# Side-chain substitutions in a minibinder for a DSBA-like domain

The target is a DSBA-like thioredoxin domain-containing protein from Alphaproteobacteria.

Target sequence: MPVVIEMVSDLVCPWCWLGKRRIEAAIAMVPDVDVQLLFRPYELDPTIPAGGVDYKEYMRKAFSSPEAKERSGAMRQALIDYGEAEDIPYRFDEISWRPNSLDAHRLVHWAQGQQKGAAAKEALFRAFFHDGRDIGDHGVLVDIARQIDLDPTIVADLLATDADVVTVRAEEKFFREVGITGVPTYIANRQFAAQGAETPEKLARFIRHAAEHPPAETA

Starting binder: FDDDDFFFFPPLDFFWELFENLDNFSEEQQKKVRKFIKKYGKKMFKDDDFDEDDFDEILDLLEELTKEHDKMEYIKRIFKKTMKQYLEYKKKR

Backbone model:
């Protein structure tokens, strides 16, 4: 039986892109363990309007004190440094729009049903953090669907409806209610959790630990 | 090789099943279940151990729910199995 890793993450969270790289590196470090990696929705700020907001205005409000600005700048530099070391090409200066991420999570949900969840997450992270694209825009999401070999007509049709909005919001609400307040969070076999973009070495130990303590049979 | 940075969640599938069945409960029961999920979710993420009083409280809620909802017997059995596994895991730590 595989170790099932559920990564609770948001597409506008830069630590979540690092976290995806790190869990993928950890999986590569334990090739004797069969791992299934799944992605679960989380919205850092569900109050963002559906059309999104100006990125610089949003960031100015969120980090208005001198102390908050200093912490934000230090955090951004740390991410750039990690990205250089771990092949994550962050280009924060290219970002002009802060998207609502709900519809991007809907795309991940559909992609994951066709075993393309990791491809969708990677394409969406790159579209936002590298290309500076609005991943709340349906045209952008359809382009990403095409990039990962999903049917762009089907994705466009689904986005035009409320398909899976309730599903995505319910799953996000559950994770908030059980106490997840930060992302990324990794859940192994619905039994173990690790919080934050931890090193690949620690995440490899996390995966091995879950493999050594399989869940009780539910029959 | 002490990996105490990892949180053990013996009841996460149990909490998910409760959450998915919320619409089957009365409004009063829904409030109890939500309060319960928040209480024990916080406990799990603070690396606080569950004690016998915690397990009794969980079982009391499940007994209340099973009076009106037959599928809660299945969820109660899952919980008891998971708690046995949790206690065995904590003994070795």
């Amino acid at each position: 039986m595989p170790v099932v890793i559920e990564m609770v993450s948001d597409l506008v969270c830069p630590w979540c892109w690092l976290g995806k790289r790190r869990i993928e590196a950890a999986i590569a470090m334990v090739p004797d363990v069969d791992v299934q990696l799944l992605f679960r929705p989380y919205e850092l700020d569900p109050t963002i309007p559906a059309g999104g907001v100006d990125y610089k205005e949003y960031m100015r409000k969120a980090f208005s004190s001198p102390e908050a600005k200093e912490r934000s700048g230090a955090m951004r530099q740390a991410l750039i440094d990690y990205g250089e070391a771990e092949d994550i090409p962050y280009r924060f200066d290219e970002i002009s729009w802060r998207p609502n991420s709900l519809d991007a999570h809907r795309l991940v949900h559909w992609a994951q049903g066709q075993q393309k969840g990791a491809a969708a997450k990677e394409a969406l992270f790159r579209a936002f953090f590298h290309d500076g694209r609005d991943i709340g825009d349906h045209g952008v999401l359809v382009d990403i669907a095409r990039q990962i070999d999903l049917d762009p007509t089907i994705v466009a049709d689904l986005l035009a409806t409320d398909a899976d909005v309730v599903t995505v919001r319910a799953e996000e609400k559950f994770f908030r209610e059980v106490g997840i307040t930060g992302v990324p969070t990794y859940i192994a076999n619905r039994q173990f959790a690790a919080q934050g973009a931890e090193t690949p070495e620690k995440l490899a130990r996390f995966i091995r630990h879950a493999a050594e303590h399989p869940p009780a049979e539910t029959a | 090789f002490d990996d105490d940075d990892f949180f053990f969640f013996p009841p996460l599938d149990f909490f998910w099943e409760l959450f998915e069945n919320l619409d089957n409960f009365s409004e009063e029961q829904q409030k109890k279940v939500r309060k319960f999920i928040k209480k024990y979710g916080k406990k799990m993420f603070k690396d606080d151990d569950f004690d016998e009083d915690d397990f009794d409280e969980i079982l009391d809620l499940l007994e209340e729910l099973t009076k009106e909802h037959d599928k809660m017997e299945y969820i109660k059995r899952i919980f008891k199995k998971t708690m046995k596994q949790y206690l065995e895991y904590k003994k070795k730590r």

Every structure and binding outcome described here is a computational prediction, not a measurement.

1. R34H changes a residue of the binder's second helix that forms a salt bridge with target E177 but lies near the like-charged K173. The mutant is predicted to bind better and becomes the incumbent. H34 rests against E177 and hydrogen-bonds to it. A largely neutral histidine probably keeps hold of the glutamate while avoiding repulsion from the lysine.

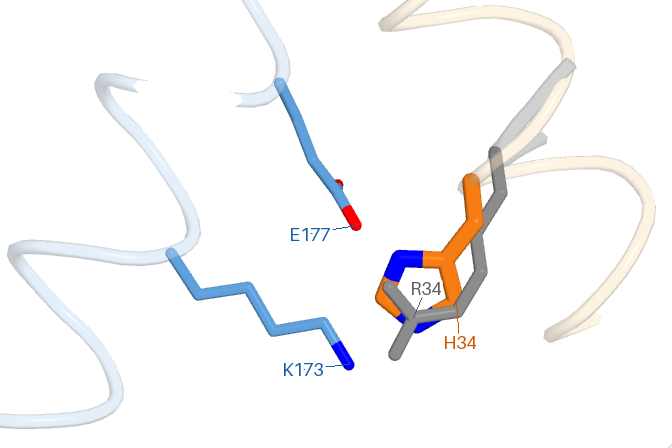
R34H with target K173 and E177, showing the old side chain in gray, the new one in orange and target residues in blue. In every panel, a dashed line is a polar contact in that particular model; the discussion ignores those that don't recur across predictions.

2. F7I alters a binder loop residue that contacts target A193 and Q195, while K38R alters a second-helix residue lying against target E177. The pair is expected to enhance affinity and is carried forward. I7 preserves both contacts and the backbone hydrogen bond to A193, and R38 adds a salt bridge to E177. That bridge may explain the gain, although isoleucine also suits an extended backbone paired with a target strand.

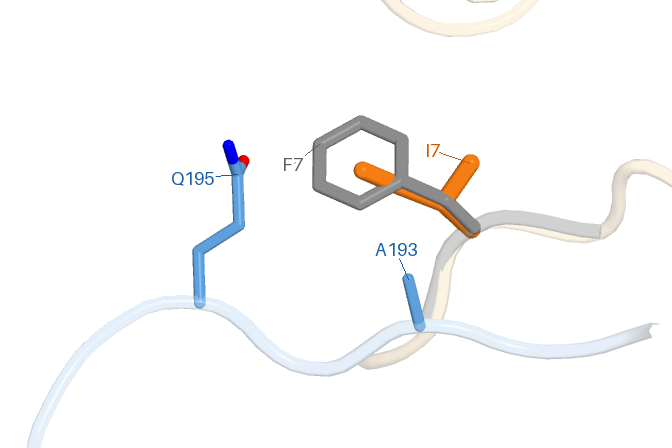
F7I with target A193 and Q195.

3. This mutant combines D4K, D13N, W16R and F45M. Binder D4 has no lasting contact, D13 grazes target R190, W16 lies against E171, F174 and R190, and F45 covers V178, G179, I180, A193 and Q195. It is predicted to bind better and replaces the incumbent. N13 hydrogen-bonds to R190, and R16 forms salt bridges with target E6 and E171 while still touching F174. M45 retains only G179 and Q195, and K4 stays free. The new polar interactions plausibly outweigh the lost packing and R16's proximity to target R40 and R190, but no substitution can be credited alone.

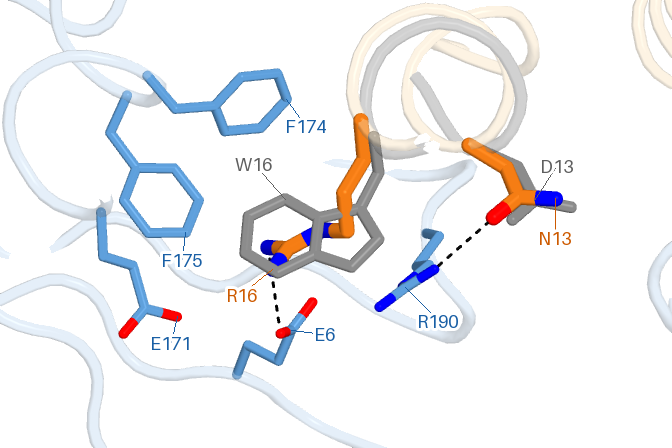
W16R and D13N with target E6, E171, F174, F175 and R190.

4. E17D shortens an acidic side chain in the binder's first helix that only brushes target R190. Predicted affinity is essentially unchanged, and the incumbent stays. D17 makes no persistent contact, which suggests that the original glancing one contributes little.

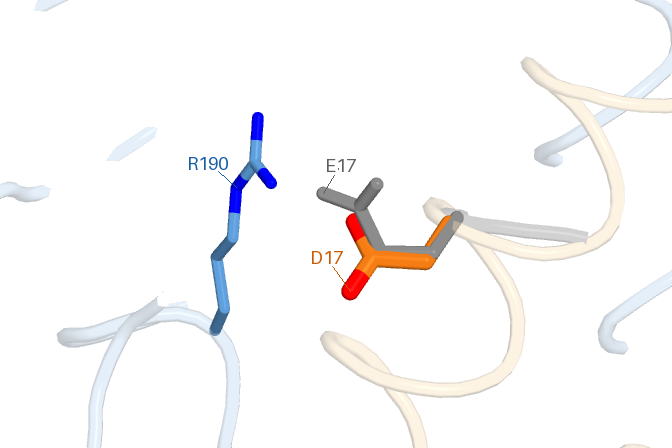
E17D with target R190.

5. F6I, F36I and K81N are made together. Binder F6 rests on target R205, F206 and H209, F36 is clear of the target, and K81 touches A216 and E217. The substitutions are expected to enhance affinity, and all are kept. I6 exchanges R205 for F192 while retaining F206 and H209, and neighboring I7 regains contact with A193. N81 keeps only the hydrogen bond to the E217 backbone, and I36 remains uninvolved. A branched aliphatic group may fit this aromatic patch more snugly, though F6I is not tested separately.

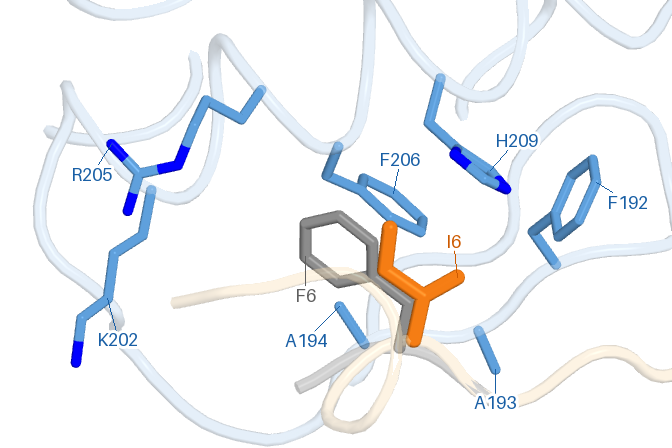
F6I with target F192, A193, A194, K202, R205, F206 and H209.

6. The next mutant carries F1L, F9L, L12A and F19R. Binder F1 contacts target A194, K202, R205 and F206, and F9 touches V178. L12 sits among F174, V178, I187 and R190, and F19 lies on A170, K173 and F174. The mutant is predicted to bind far worse and is discarded. No reliable complex emerges, so new contacts cannot be described. Shrinking several hydrophobic anchors and placing a positive charge near K173 are both plausible causes.

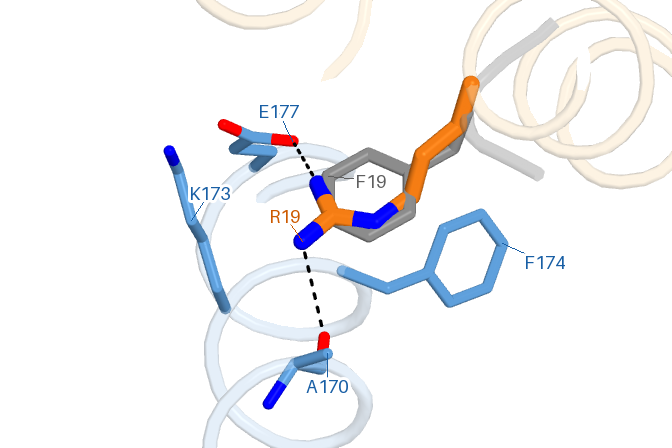
F19R with target A170, K173, F174 and E177.

7. N13G is combined with E17D and T82A. Binder N13 touches target R190 and hydrogen-bonds to it through both side chain and backbone, whereas E17 and T82 have no regular partner. The mutant is predicted to bind about as well as the incumbent, which is retained. G13 holds R190 through its backbone, D17 now forms a salt bridge with it, and A82 stays free. The asparagine side chain thus appears dispensable, at least when these other interactions are available.

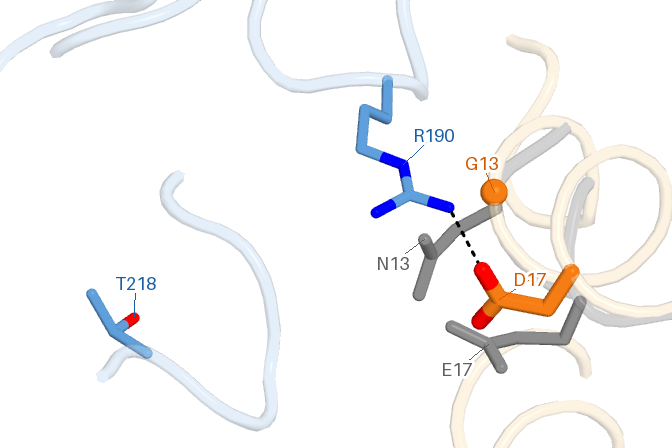
N13G and E17D with target R190 and T218.

8. F9I, F15D and R16Q change binder residues around target F174 and V178. F9 touches V178, F15 touches both, and R16 leans on F174 while bridging to E6 and E171. Together they are expected to reduce affinity sharply, and they are dropped. I9 shifts toward I187 and Q191 through A193, and D15 loses F174. Q16 hydrogen-bonds to R190 but lacks the salt bridges, and binder N13 disengages from R190. Losing those charge pairs and putting a carboxylate on a hydrophobic surface probably both cost something.

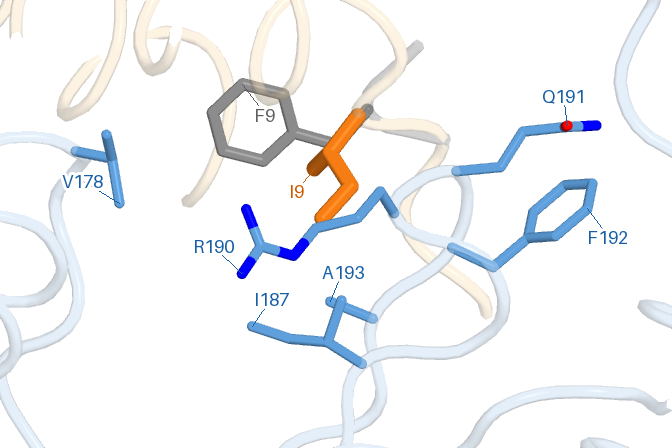
F9I with target V178, I187, R190, Q191, F192 and A193.

9. In the mutant with D5A, F9L, R38V and R77V, the original binder residues respectively skim target A193, touch V178, bridge to E177 and rest on A219. It is predicted to bind much worse, leaving the incumbent in place. A5 and V77 keep their predecessors' contacts. V38 touches E177 but cannot pair with its charge, and L9 leaves V178 for Q191, F192 and A193. The lost bridge and a rearranged loop are the likeliest explanations.

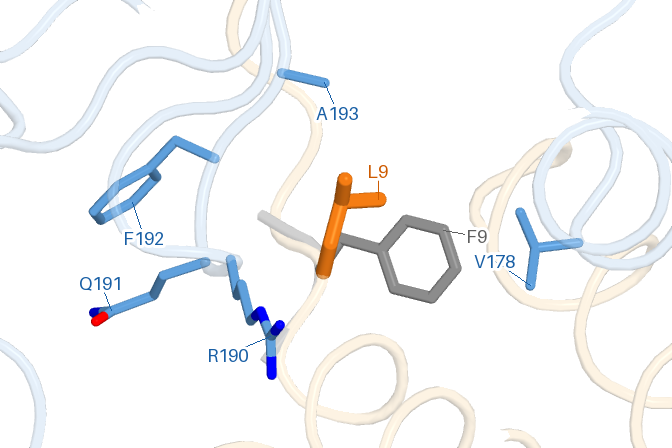
F9L with target V178, R190, Q191, F192 and A193.

10. Q85A truncates a residue of the binder's fourth helix that hydrogen-bonds to target Q191 and the backbone of P214. This single substitution is expected to reduce affinity greatly and is not kept. A85 merely grazes A216. The glutamine's reach and amide group appear to tie this helix to the target. Its partners vary among earlier mutants without penalty, so no one bond seems essential.

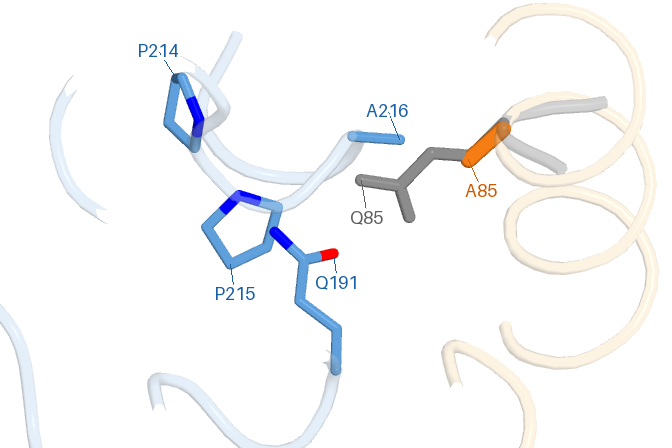
Q85A with target Q191, P214, P215 and A216.

11. L12F, E17D and K42R are introduced together. Binder L12 nestles among target F174, V178, I187 and R190, E17 is unengaged, and K42 lightly touches V178. The mutant is predicted to bind worse and is set aside. F12 adds F175 to its contacts, but binder F15 loses V178. D17 stays free, and R42 only skims E177, V178 and G179. The contacts offer no clear cause, although E17D alone is neutral in mutant 4.

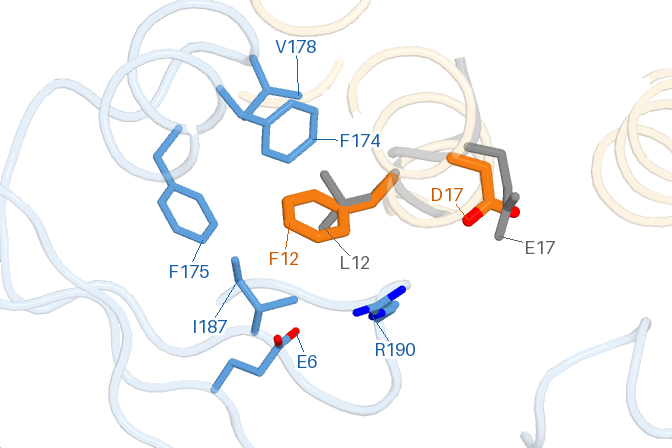
L12F and E17D with target E6, F174, F175, V178, I187 and R190.

12. M45N, N81R and Y89T span the binder's second and fourth helices. M45 contacts target G179 and Q195, N81 bonds to the E217 backbone, and Y89 lies against F192, H209 and H213, hydrogen-bonding to H209. A large reduction in affinity is expected, so the incumbent stands. N45 keeps only G179, R81 touches E217 without the bond, and T89 loses the target altogether. Removal of the tyrosine may matter most, and new salt bridges from binder E17 and E20 to target R190 do not compensate.

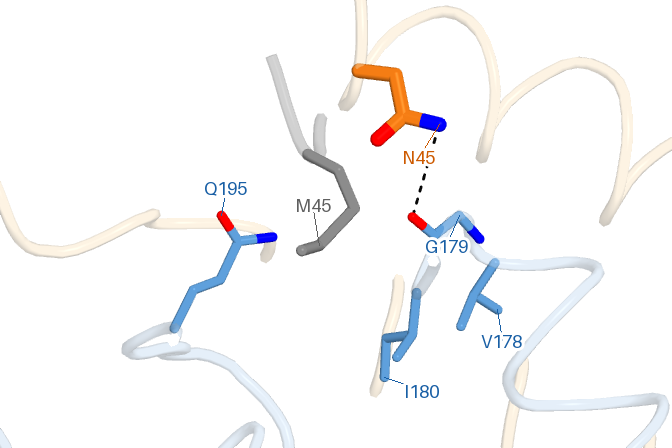
M45N with target V178, G179, I180 and Q195.

13. This mutant has P10Y, R16I, R38K and Q85N. Binder P10 brushes target R190 and Q191, R16 bridges to E6 and E171, R38 bridges to E177, and Q85 bonds to Q191 and P214. It is predicted to bind far worse and is not adopted. Y10 gains I187, F192, A193 and a backbone bond to Q191, while binder F9 loses V178. I16 still touches F174 and R190 but forms no salt bridge, and K38 and N85 scarcely reach E177 and Q191, respectively. Added packing apparently cannot replace these polar links.

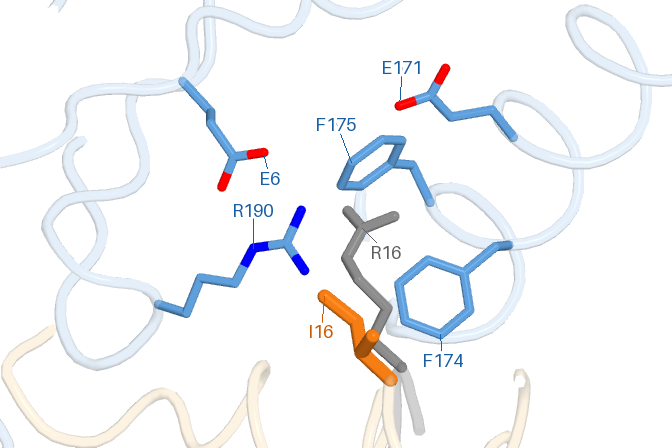
R16I with target E6, E171, F174, F175 and R190.

14. F8H changes a binder loop residue resting on target F192, and L12F again enlarges the residue among F174, V178, I187 and R190. Affinity is expected to stay much the same, and the incumbent remains. H8 still contacts F192, while F12 trades V178 for F175. Position 12 can evidently accommodate a ring in this setting, which casts some suspicion on K42R in mutant 11, although F8H could be masking a cost here.

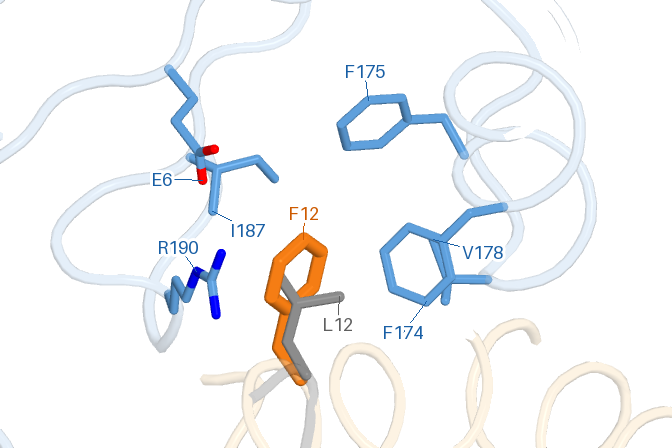
L12F with target E6, F174, F175, V178, I187 and R190.

15. F1S, I37R, G41A and Y89E are combined. Binder F1 lies on target A194, K202, R205 and F206, I37 on E177 and V178, and Y89 on F192, H209 and H213, while G41 just meets V178. The mutant is predicted to bind much worse and is rejected. Its placement on the target is too uncertain to assign contacts. Replacing large nonpolar surfaces with polar or charged groups probably weakens several parts of the interface at once.

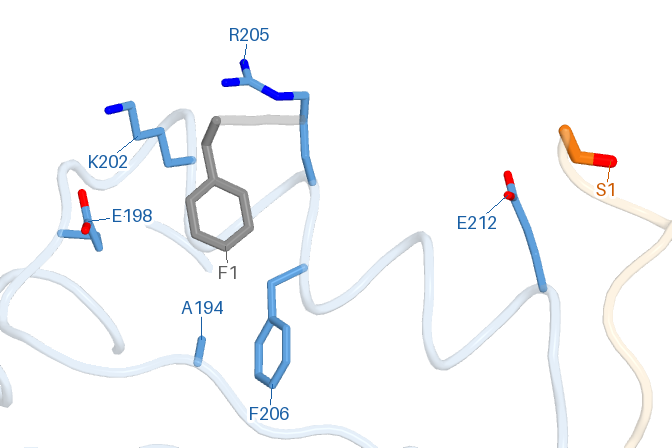
F1S, with the mutant superimposed on the incumbent's pose, beside target A194, E198, K202, R205, F206 and E212.

The best design overall is mutant 5, which carries D4K, F6I, F7I, D13N, W16R, R34H, F36I, K38R, F45M and K81N. It is predicted to bind far better than the starting binder, and its interface is modelled with confidence.

Final binder: FDDKDIIFFPPLNFFRELFENLDNFSEEQQKKVHKIIRKYGKKMMKDDDFDEDDFDEILDLLEELTKEHDKMEYIKRIFKNTMKQYLEYKKKR

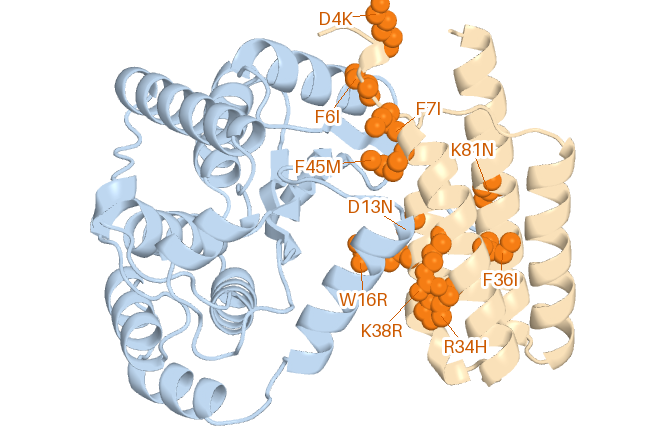
The final complex, with the target in pale blue, the binder in pale orange and side chains that differ from the start as orange spheres.

Against this target, the predictions favor a binder loop that pairs its backbone with Q191 and A193, supported by hydrophobic side chains on either side. Binder F1, I6 and Y89 cover the region around target F192, F206 and H209, while F9, L12, F15, F19 and I37 cover that around F174 and V178. Histidine at binder position 8 and phenylalanine at 12 are tolerated together.

At the edges, the predictions favor long polar side chains: arginine at binder position 16 for target E6 and E171, arginine at 38 for E177, and glutamine at 85 for Q191 and the backbone near P214. Histidine is preferred to arginine at 34, close to target K173. Only positions 34 and 85 show an effect in single substitutions, so the other preferences are inferred from combinations. The changes to avoid are shortening Q85, removing the arginine salt bridges, and making the hydrophobic anchors small or charged.